Interviewer: The starting design is an antibody Fv against a PAC domain-containing protein from Pseudomonadota.

The target: MINEFISKKALIAENKRLTQKIIEIEKQNQVVLDNSPVCTKIIDLDYNLQFMSASGVKALDIDDITEFYGTPYPLEFYTKSFKNDMILSLKKCHKTNEIVIHEAPIIDLNGNTLWFHSTIVPIGNDEGELDYFLVFSTDITKFKSLD

The antibody: VH: QVQLQQSGAELVKPGASVKLSCKASGYTFTDYSIYWVKQRPGQGLEWIGEIYARKDKTNFNEKFKSKATLTVDKSSSTAYMQLSSLTSEDSAVYYCTRNTPVDYWGQGTLVTVSA VL: DIQMTQSPASLSVSVGETVTITCRASENIDGYVAWYQQKQGKSPQLLVYAADNLADGVPSRFSGSGSGTQYSLKINSLQSEDFGSYYCQHDGDNLWTFGGGTKLEIK

Here is the predicted structure of the unmutated complex.
Amino acid sequence: MINEFISKKALIAENKRLTQKIIEIEKQNQVVLDNSPVCTKIIDLDYNLQFMSASGVKALDIDDITEFYGTPYPLEFYTKSFKNDMILSLKKCHKTNEIVIHEAPIIDLNGNTLWFHSTIVPIGNDEGELDYFLVFSTDITKFKSLD
Amino acid sequence: QVQLQQSGAELVKPGASVKLSCKASGYTFTDYSIYWVKQRPGQGLEWIGEIYARKDKTNFNEKFKSKATLTVDKSSSTAYMQLSSLTSEDSAVYYCTRNTPVDYWGQGTLVTVSA
Amino acid sequence: DIQMTQSPASLSVSVGETVTITCRASENIDGYVAWYQQKQGKSPQLLVYAADNLADGVPSRFSGSGSGTQYSLKINSLQSEDFGSYYCQHDGDNLWTFGGGTKLEIK
Repeated sequence: MINEFISKKALIAENKRLTQKIIEIEKQNQVVLDNSPVCTKIIDLDYNLQFMSASGVKALDIDDITEFYGTPYPLEFYTKSFKNDMILSLKKCHKTNEIVIHEAPIIDLNGNTLWFHSTIVPIGNDEGELDYFLVFSTDITKFKSLD
Repeated sequence: QVQLQQSGAELVKPGASVKLSCKASGYTFTDYSIYWVKQRPGQGLEWIGEIYARKDKTNFNEKFKSKATLTVDKSSSTAYMQLSSLTSEDSAVYYCTRNTPVDYWGQGTLVTVSA
Repeated sequence: DIQMTQSPASLSVSVGETVTITCRASENIDGYVAWYQQKQGKSPQLLVYAADNLADGVPSRFSGSGSGTQYSLKINSLQSEDFGSYYCQHDGDNLWTFGGGTKLEIK
């Protein structure tokens, strides 16, 4: 009786500690994503955008990225050929379960041309089944102007 | 079943205006742009402009900026193109299209400008 | 603006022949080329996008190729349903530019 009571009190305290640790880890992860120069995107198996990190939002001059969550990726304001090429790359990654890399220009909402180096990574769940894609994009526009 | 259904043929007088419609179905209208293309009889294809329904953002071929006005009605999933100050040069079939990555085309609307 | 010069303007050929249509861009367009088929009285239909990718449902006798400023559409072993008009298009920026077209007629 006393040991069971002490055990329950200890479990409640451990749950509070673990909950606070999870909050701290999540905050640190968000700080890393917010300050990374690499645009990280999560794309589901239906090729819809689930997440875009701050660097891509800023580079593409998007006012509210949340309005695009659940909508098709690549985003509609990208040029037609770039959208088709990115979809091919996603399908290739889907079929082969291998990393796909490409570089291409895009046109942002204001008509500016940006160049991105993109890496598409297939991500499995705990059972090794394909779950989603990570797309890492780096703005390489200034390096293109030097060529 | 993506469909783009265009309004019927128009017979109009020089100097008038006409408003063409393109009703979309089978997809989320605000996810995609609508593009407009002109084809004069026996001639090639000519891009007029596009409208991105989510943002009401337009982009035009410079040749058509003063001729065409593009609008959308999100509640009816319909895109419109108004052509102003009509001349015989505006007599053509006009297409609406949606791409990414699969092309979908309307059936075309014939506009005839005749005195 | 990018200009697309398409050649030839017309061809008269027989069923079973192989045809090549070419498009020259005024500057490098990095493979951002589409090809369309338009049959008499019909809307255009996409054949090829991003220079060499066949659209869904397009027969394998069609193929696209090219890079830089030079692009081609090839039709192997022509069928009777392949006669009509063909257009190249640059679509890699905010402006679409069509080639002048190629009319493919039965000989």

How does it sit?

Designer: Every structure and outcome here is computed, not measured. Numbering runs sequentially along each chain; H: and L: mark the heavy and light chains, and target residues have no prefix. The first two heavy-chain loops cover Glu67, Phe68, Pro72, Glu76 and Phe77. Both chains surround Lys80, which forms salt bridges with H:Asp103 and L:Asp91, and both lie along its helix.

Interviewer: Is there any binding benefit from leucine in place of L:Asn53?

Designer: None, it's a large predicted liability. The asparagine, in CDR-L2, rests against Leu88. Leucine looks a natural partner for that greasy residue, yet the variant cannot be placed reliably on the target. The contacts don't explain why.

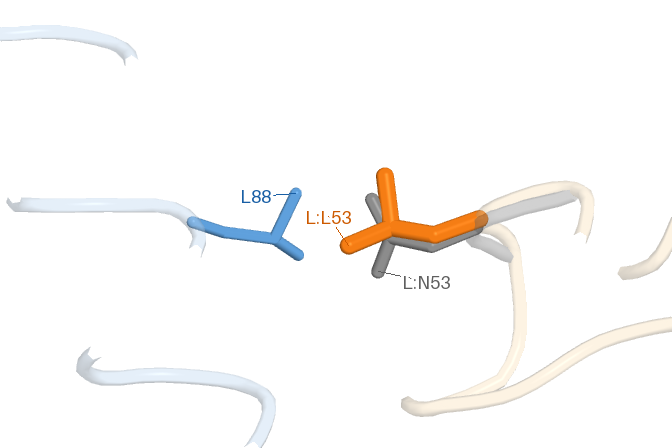
Leucine (orange) in place of L:Asn53 (gray), overlaid on the earlier pose beside the target's Leu88 (blue). Each close-up shows one of several predicted models, with close polar atoms joined by dashes; the text follows the consensus of the predictions, so the two can differ.

Interviewer: Does leucine in place of H:Lys55 make a stronger binder?

Designer: Yes, it's predicted to be stronger. This CDR-H2 position trades a salt bridge with Glu67 for contact with Phe68, and L:Tyr32 gains a hydrogen bond to Asp85. Covering an aromatic ring may be worth more than a charge pair competing with water. This becomes the parent, the design that further edits build on.

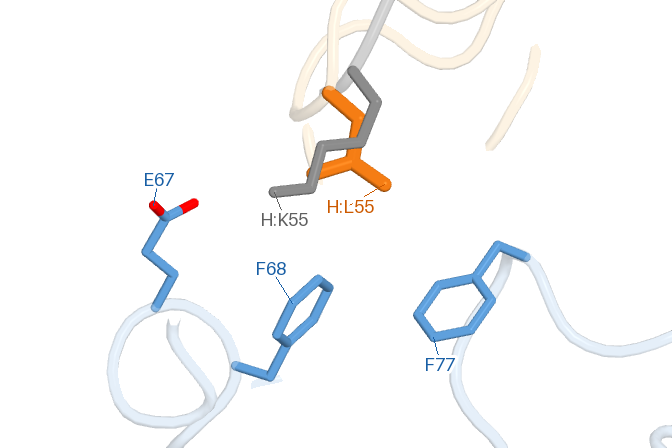
Leucine in place of H:Lys55, with Glu67, Phe68 and Phe77.

Interviewer: Does aspartate in place of L:Gly92 reduce affinity?

Designer: Yes, it reduces predicted affinity. The CDR-L3 glycine grazes Thr79 and Ser81, while aspartate finds no lasting partner. Neighbouring L:Asp93 picks up Thr79 and Ile107, but L:Tyr49 loses Asn84. The loop may depend on glycine's small size or flexibility.

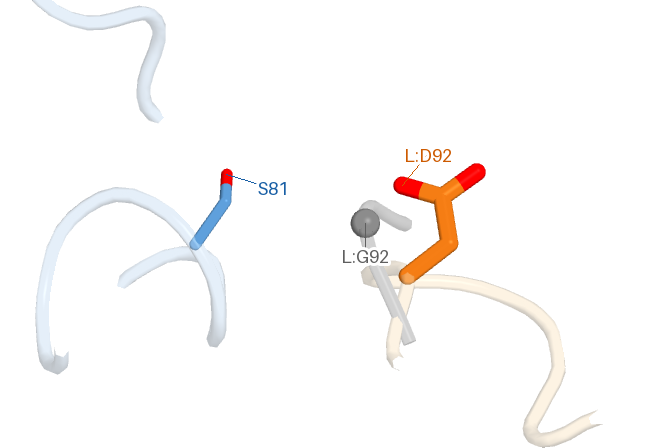
Aspartate in place of L:Gly92, with Ser81.

Interviewer: Would ordering serine in place of H:Asn99 give me a better binder?

Designer: No, an equivalent one, by prediction. Both small polar residues hydrogen-bond to Lys80 from CDR-H3, so they appear to do the same job. The parent keeps asparagine.

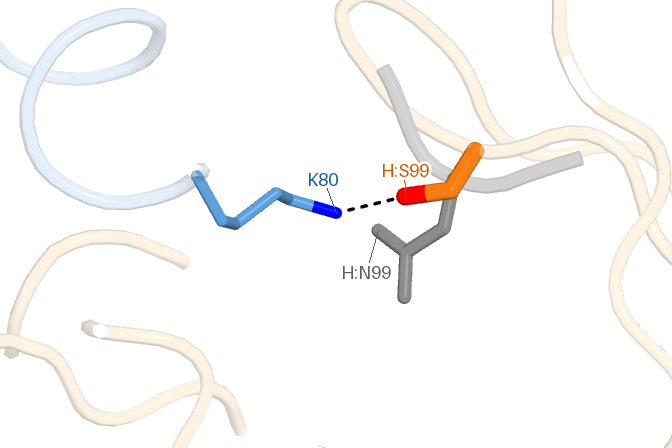
Serine in place of H:Asn99, with Lys80.

Interviewer: Suppose arginine goes in place of L:Trp96. What happens to binding?

Designer: It's expected to weaken. The CDR-L3 tryptophan lies against Lys80, whereas arginine only brushes Ile107. The pose shifts, rearranging the heavy chain's hydrogen bonds to Glu76. A positive side chain is probably a poor substitute for a ring beside lysine.

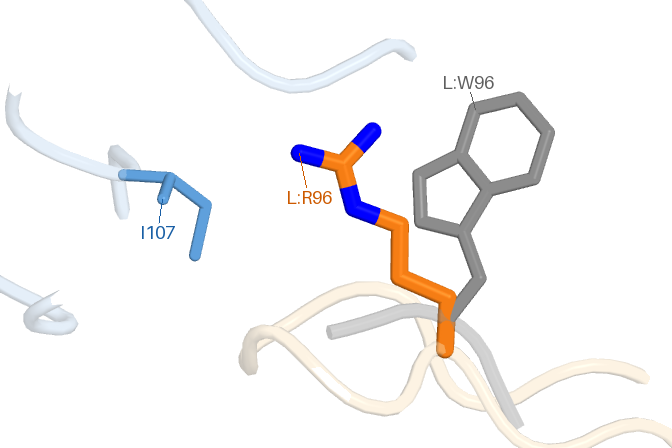
Arginine in place of L:Trp96, with Ile107 and the old binder overlaid on the new pose.

Interviewer: Is tryptophan in place of H:Asn99 likely to be harmful?

Designer: No, it's modelled as neutral. The hydrogen bond to Lys80 gives way to packing against Lys83 and Asn84. Lys80 also loses L:Asp91, but gains H:Tyr35 and a salt bridge with H:Glu50, so the changes plausibly cancel. The parent stands.

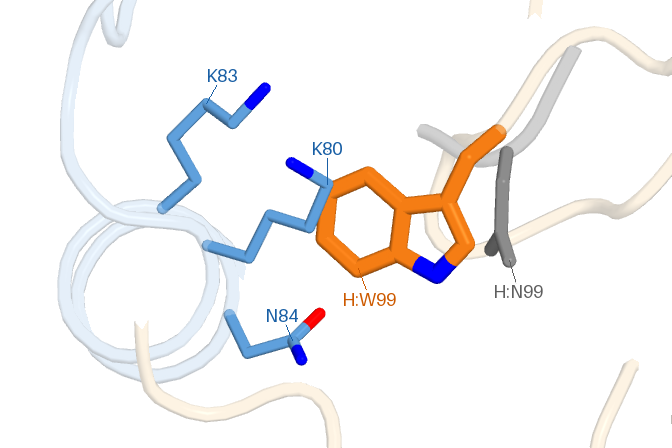
Tryptophan in place of H:Asn99, with Lys80, Lys83 and Asn84.

Interviewer: Any benefit from arginine in place of L:Asp91?

Designer: No predicted benefit, and no harm. This CDR-L3 position gives up its salt bridge with Lys80, and arginine makes no consistent contact. H:Glu50 again pairs with the lysine, which may cushion the charge reversal. The edit isn't kept.

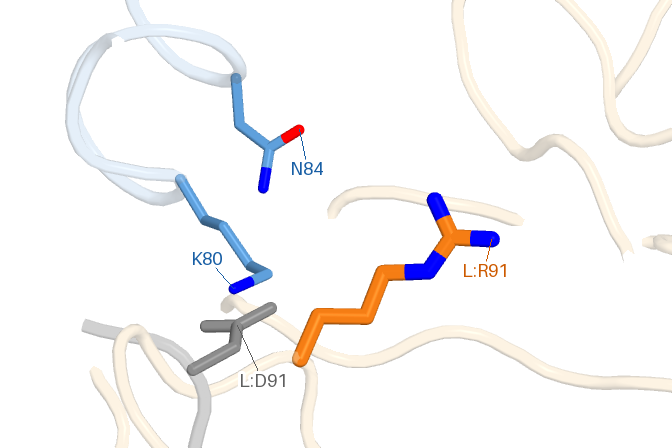
Arginine in place of L:Asp91, with Lys80 and Asn84.

Interviewer: Is the variant with glycine in place of H:Asp31 stronger than the parent?

Designer: No, it's predicted to be far weaker. The CDR-H1 aspartate sits against Pro72, and with glycine no dependable binding arrangement emerges. Lost packing or a floppier loop could be responsible.

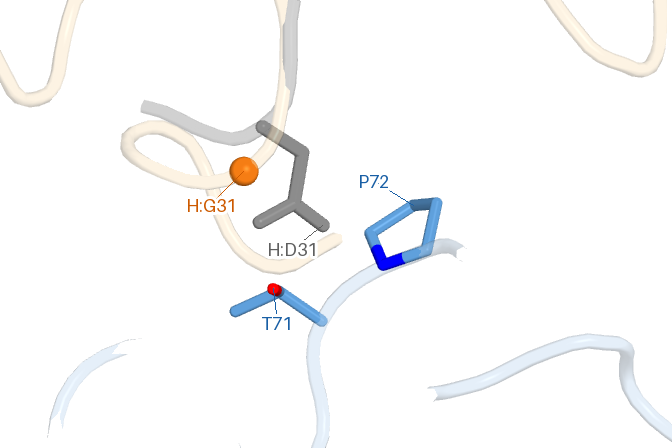
Glycine in place of H:Asp31, with Thr71 and Pro72.

Interviewer: Does lysine in place of H:Arg54 lower affinity?

Designer: No, computed affinity stays about level. Both long, positive side chains reach from CDR-H2 to Phe68. Lysine adds a hydrogen bond to the Glu67 backbone without evident advantage, so arginine stays.

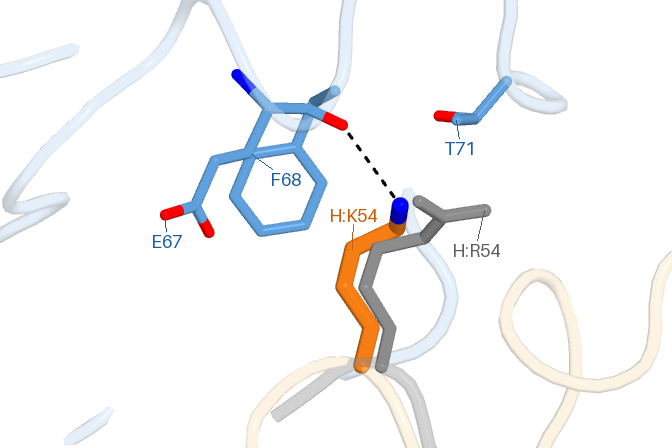
Lysine in place of H:Arg54, with Glu67, Phe68 and Thr71.

Interviewer: Would asparagine in place of L:Gly92 get me a better binder?

Designer: No, a worse one is predicted. Asparagine hydrogen-bonds to Ser81, which glycine only skims, but Lys80 loses its salt bridge with L:Asp91 and its contact with L:Trp96. As in the aspartate round, adding a side chain here seems to disturb other contacts.

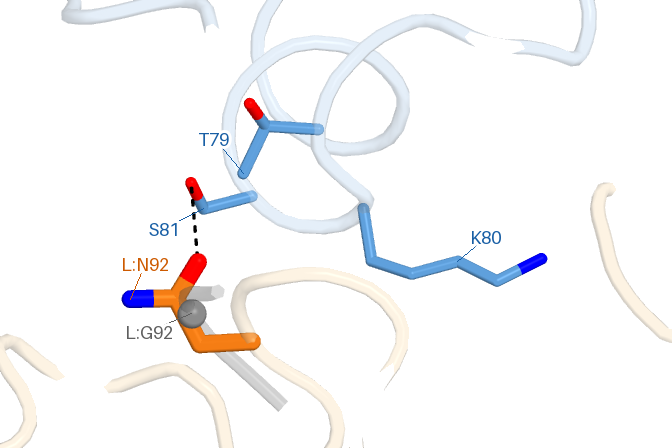
Asparagine in place of L:Gly92, with Thr79, Lys80 and Ser81.

Interviewer: What would happen with valine in place of H:Tyr32?

Designer: Binding is expected to weaken sharply. The CDR-H1 tyrosine spans Pro72 and Glu76, and the variant has no convincing fit on the target. Short, branched valine presumably cannot cover the same surface.

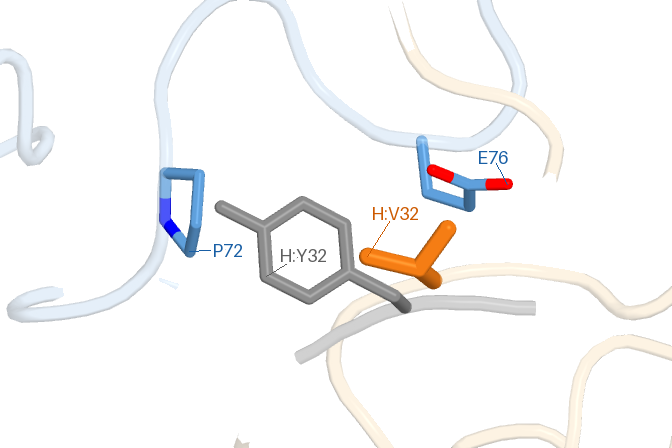
Valine in place of H:Tyr32, with Pro72 and Glu76.

Interviewer: Is threonine in place of H:Ala53 likely to hurt?

Designer: No, it's predicted to help. Alanine has no stable contact, while threonine hydrogen-bonds to Glu76 through both backbone and hydroxyl. Glu76 leaves H:Tyr32 and H:Ser33 and also engages the backbones of H:Arg54 and H:Leu55, while H:Tyr52 gains Leu109. CDR-H2 appears to cradle the carboxylate in hydrogen-bond donors. This is the new parent.

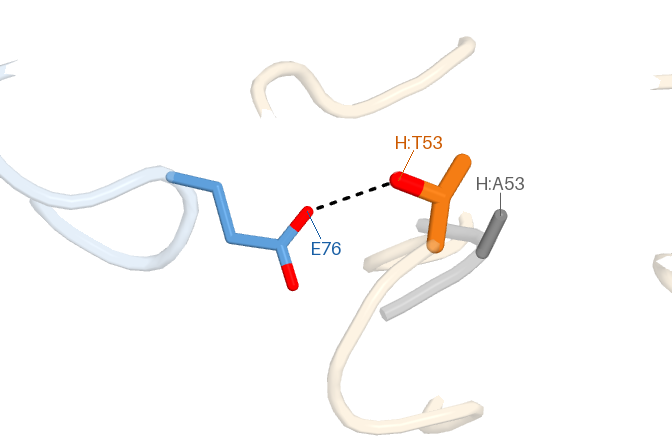
Threonine in place of H:Ala53, with Glu76.

Interviewer: Any gain from leucine in place of L:Trp96?

Designer: Neither gain nor harm is predicted. Leucine lies against Lys80 as tryptophan does, and the L:Asp91 backbone adds a hydrogen bond to Ser81. Taken with the arginine round, this suggests that nonpolar surface matters more than the ring itself. Tryptophan stays.

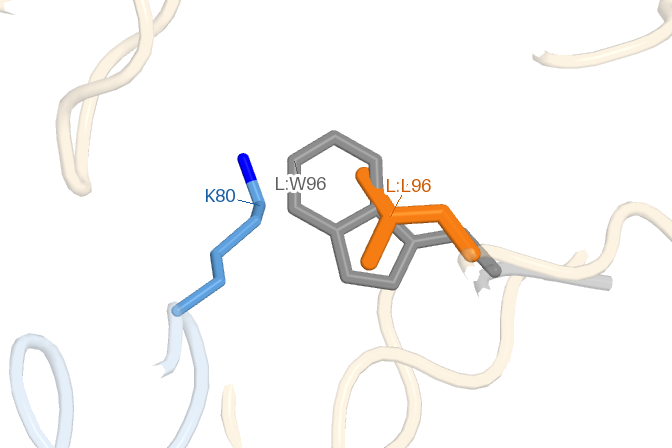
Leucine in place of L:Trp96, with Lys80.

Interviewer: With leucine in place of H:Pro101, is the binder stronger?

Designer: No, weaker as modelled. The CDR-H3 proline touches Ile87. Leucine keeps that contact and adds Asn84, but the salt bridge between H:Asp103 and Lys80 disappears. Proline's rigidity may hold the loop in shape for that pairing.

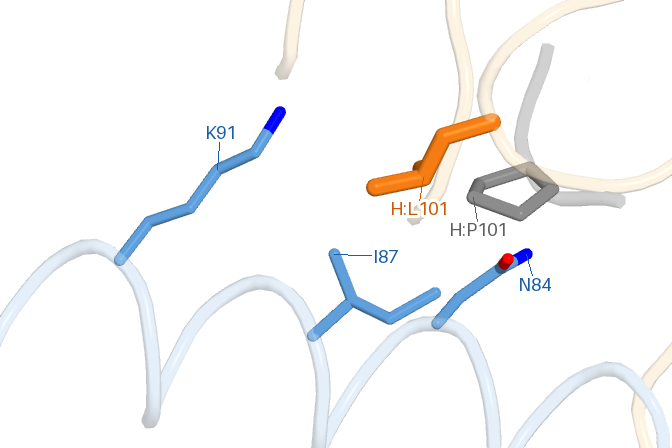
Leucine in place of H:Pro101, with Asn84, Ile87 and Lys91.

Interviewer: Does serine in place of L:Asp52 cost any affinity?

Designer: No, predicted affinity is essentially unchanged. Neither residue engages the target persistently from this CDR-L2 position, and the parent is retained.

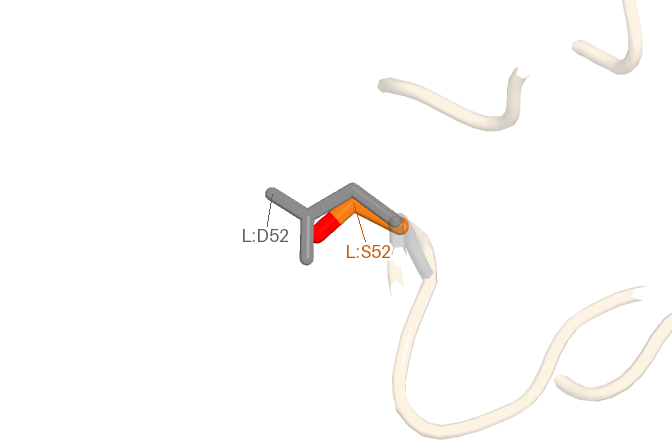
Serine in place of L:Asp52.

Interviewer: Which design comes out best overall?

Designer: The one with leucine in place of H:Lys55 and threonine in place of H:Ala53. It's predicted to bind far better than the start, with a confidently modelled interface.

Its sequence: VH: QVQLQQSGAELVKPGASVKLSCKASGYTFTDYSIYWVKQRPGQGLEWIGEIYTRLDKTNFNEKFKSKATLTVDKSSSTAYMQLSSLTSEDSAVYYCTRNTPVDYWGQGTLVTVSA VL: DIQMTQSPASLSVSVGETVTITCRASENIDGYVAWYQQKQGKSPQLLVYAADNLADGVPSRFSGSGSGTQYSLKINSLQSEDFGSYYCQHDGDNLWTFGGGTKLEIK

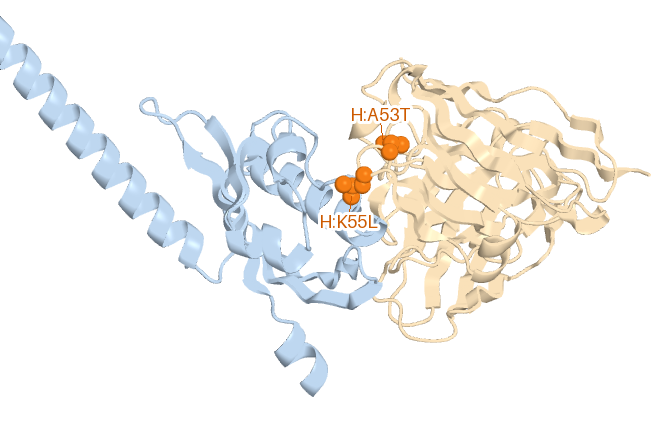
The final complex, with the target pale blue, the binder pale orange and the edited side chains as orange spheres.

Interviewer: So what does this target want from a binder?

Designer: The predictions favor a CDR-H2 that offers hydrogen-bond donors to Glu76, including the H:Thr53 hydroxyl, and nonpolar surface to Phe68, Phe77 and Leu109 through H:Leu55. Around Lys80, they favor an acidic partner such as H:Asp103 and a nonpolar side chain at L:96, where arginine fares poorly.

They also favor keeping H:Asp31 and the H:Tyr32 ring against Pro72, L:Asn53 against Leu88 and H:Pro101 against Ile87, though each case rests on a single substitution. H:54, H:99, L:52 and L:91 tolerate the edits tried. Aspartate and asparagine at L:Gly92 look best avoided, since a new contact can come at the expense of existing ones.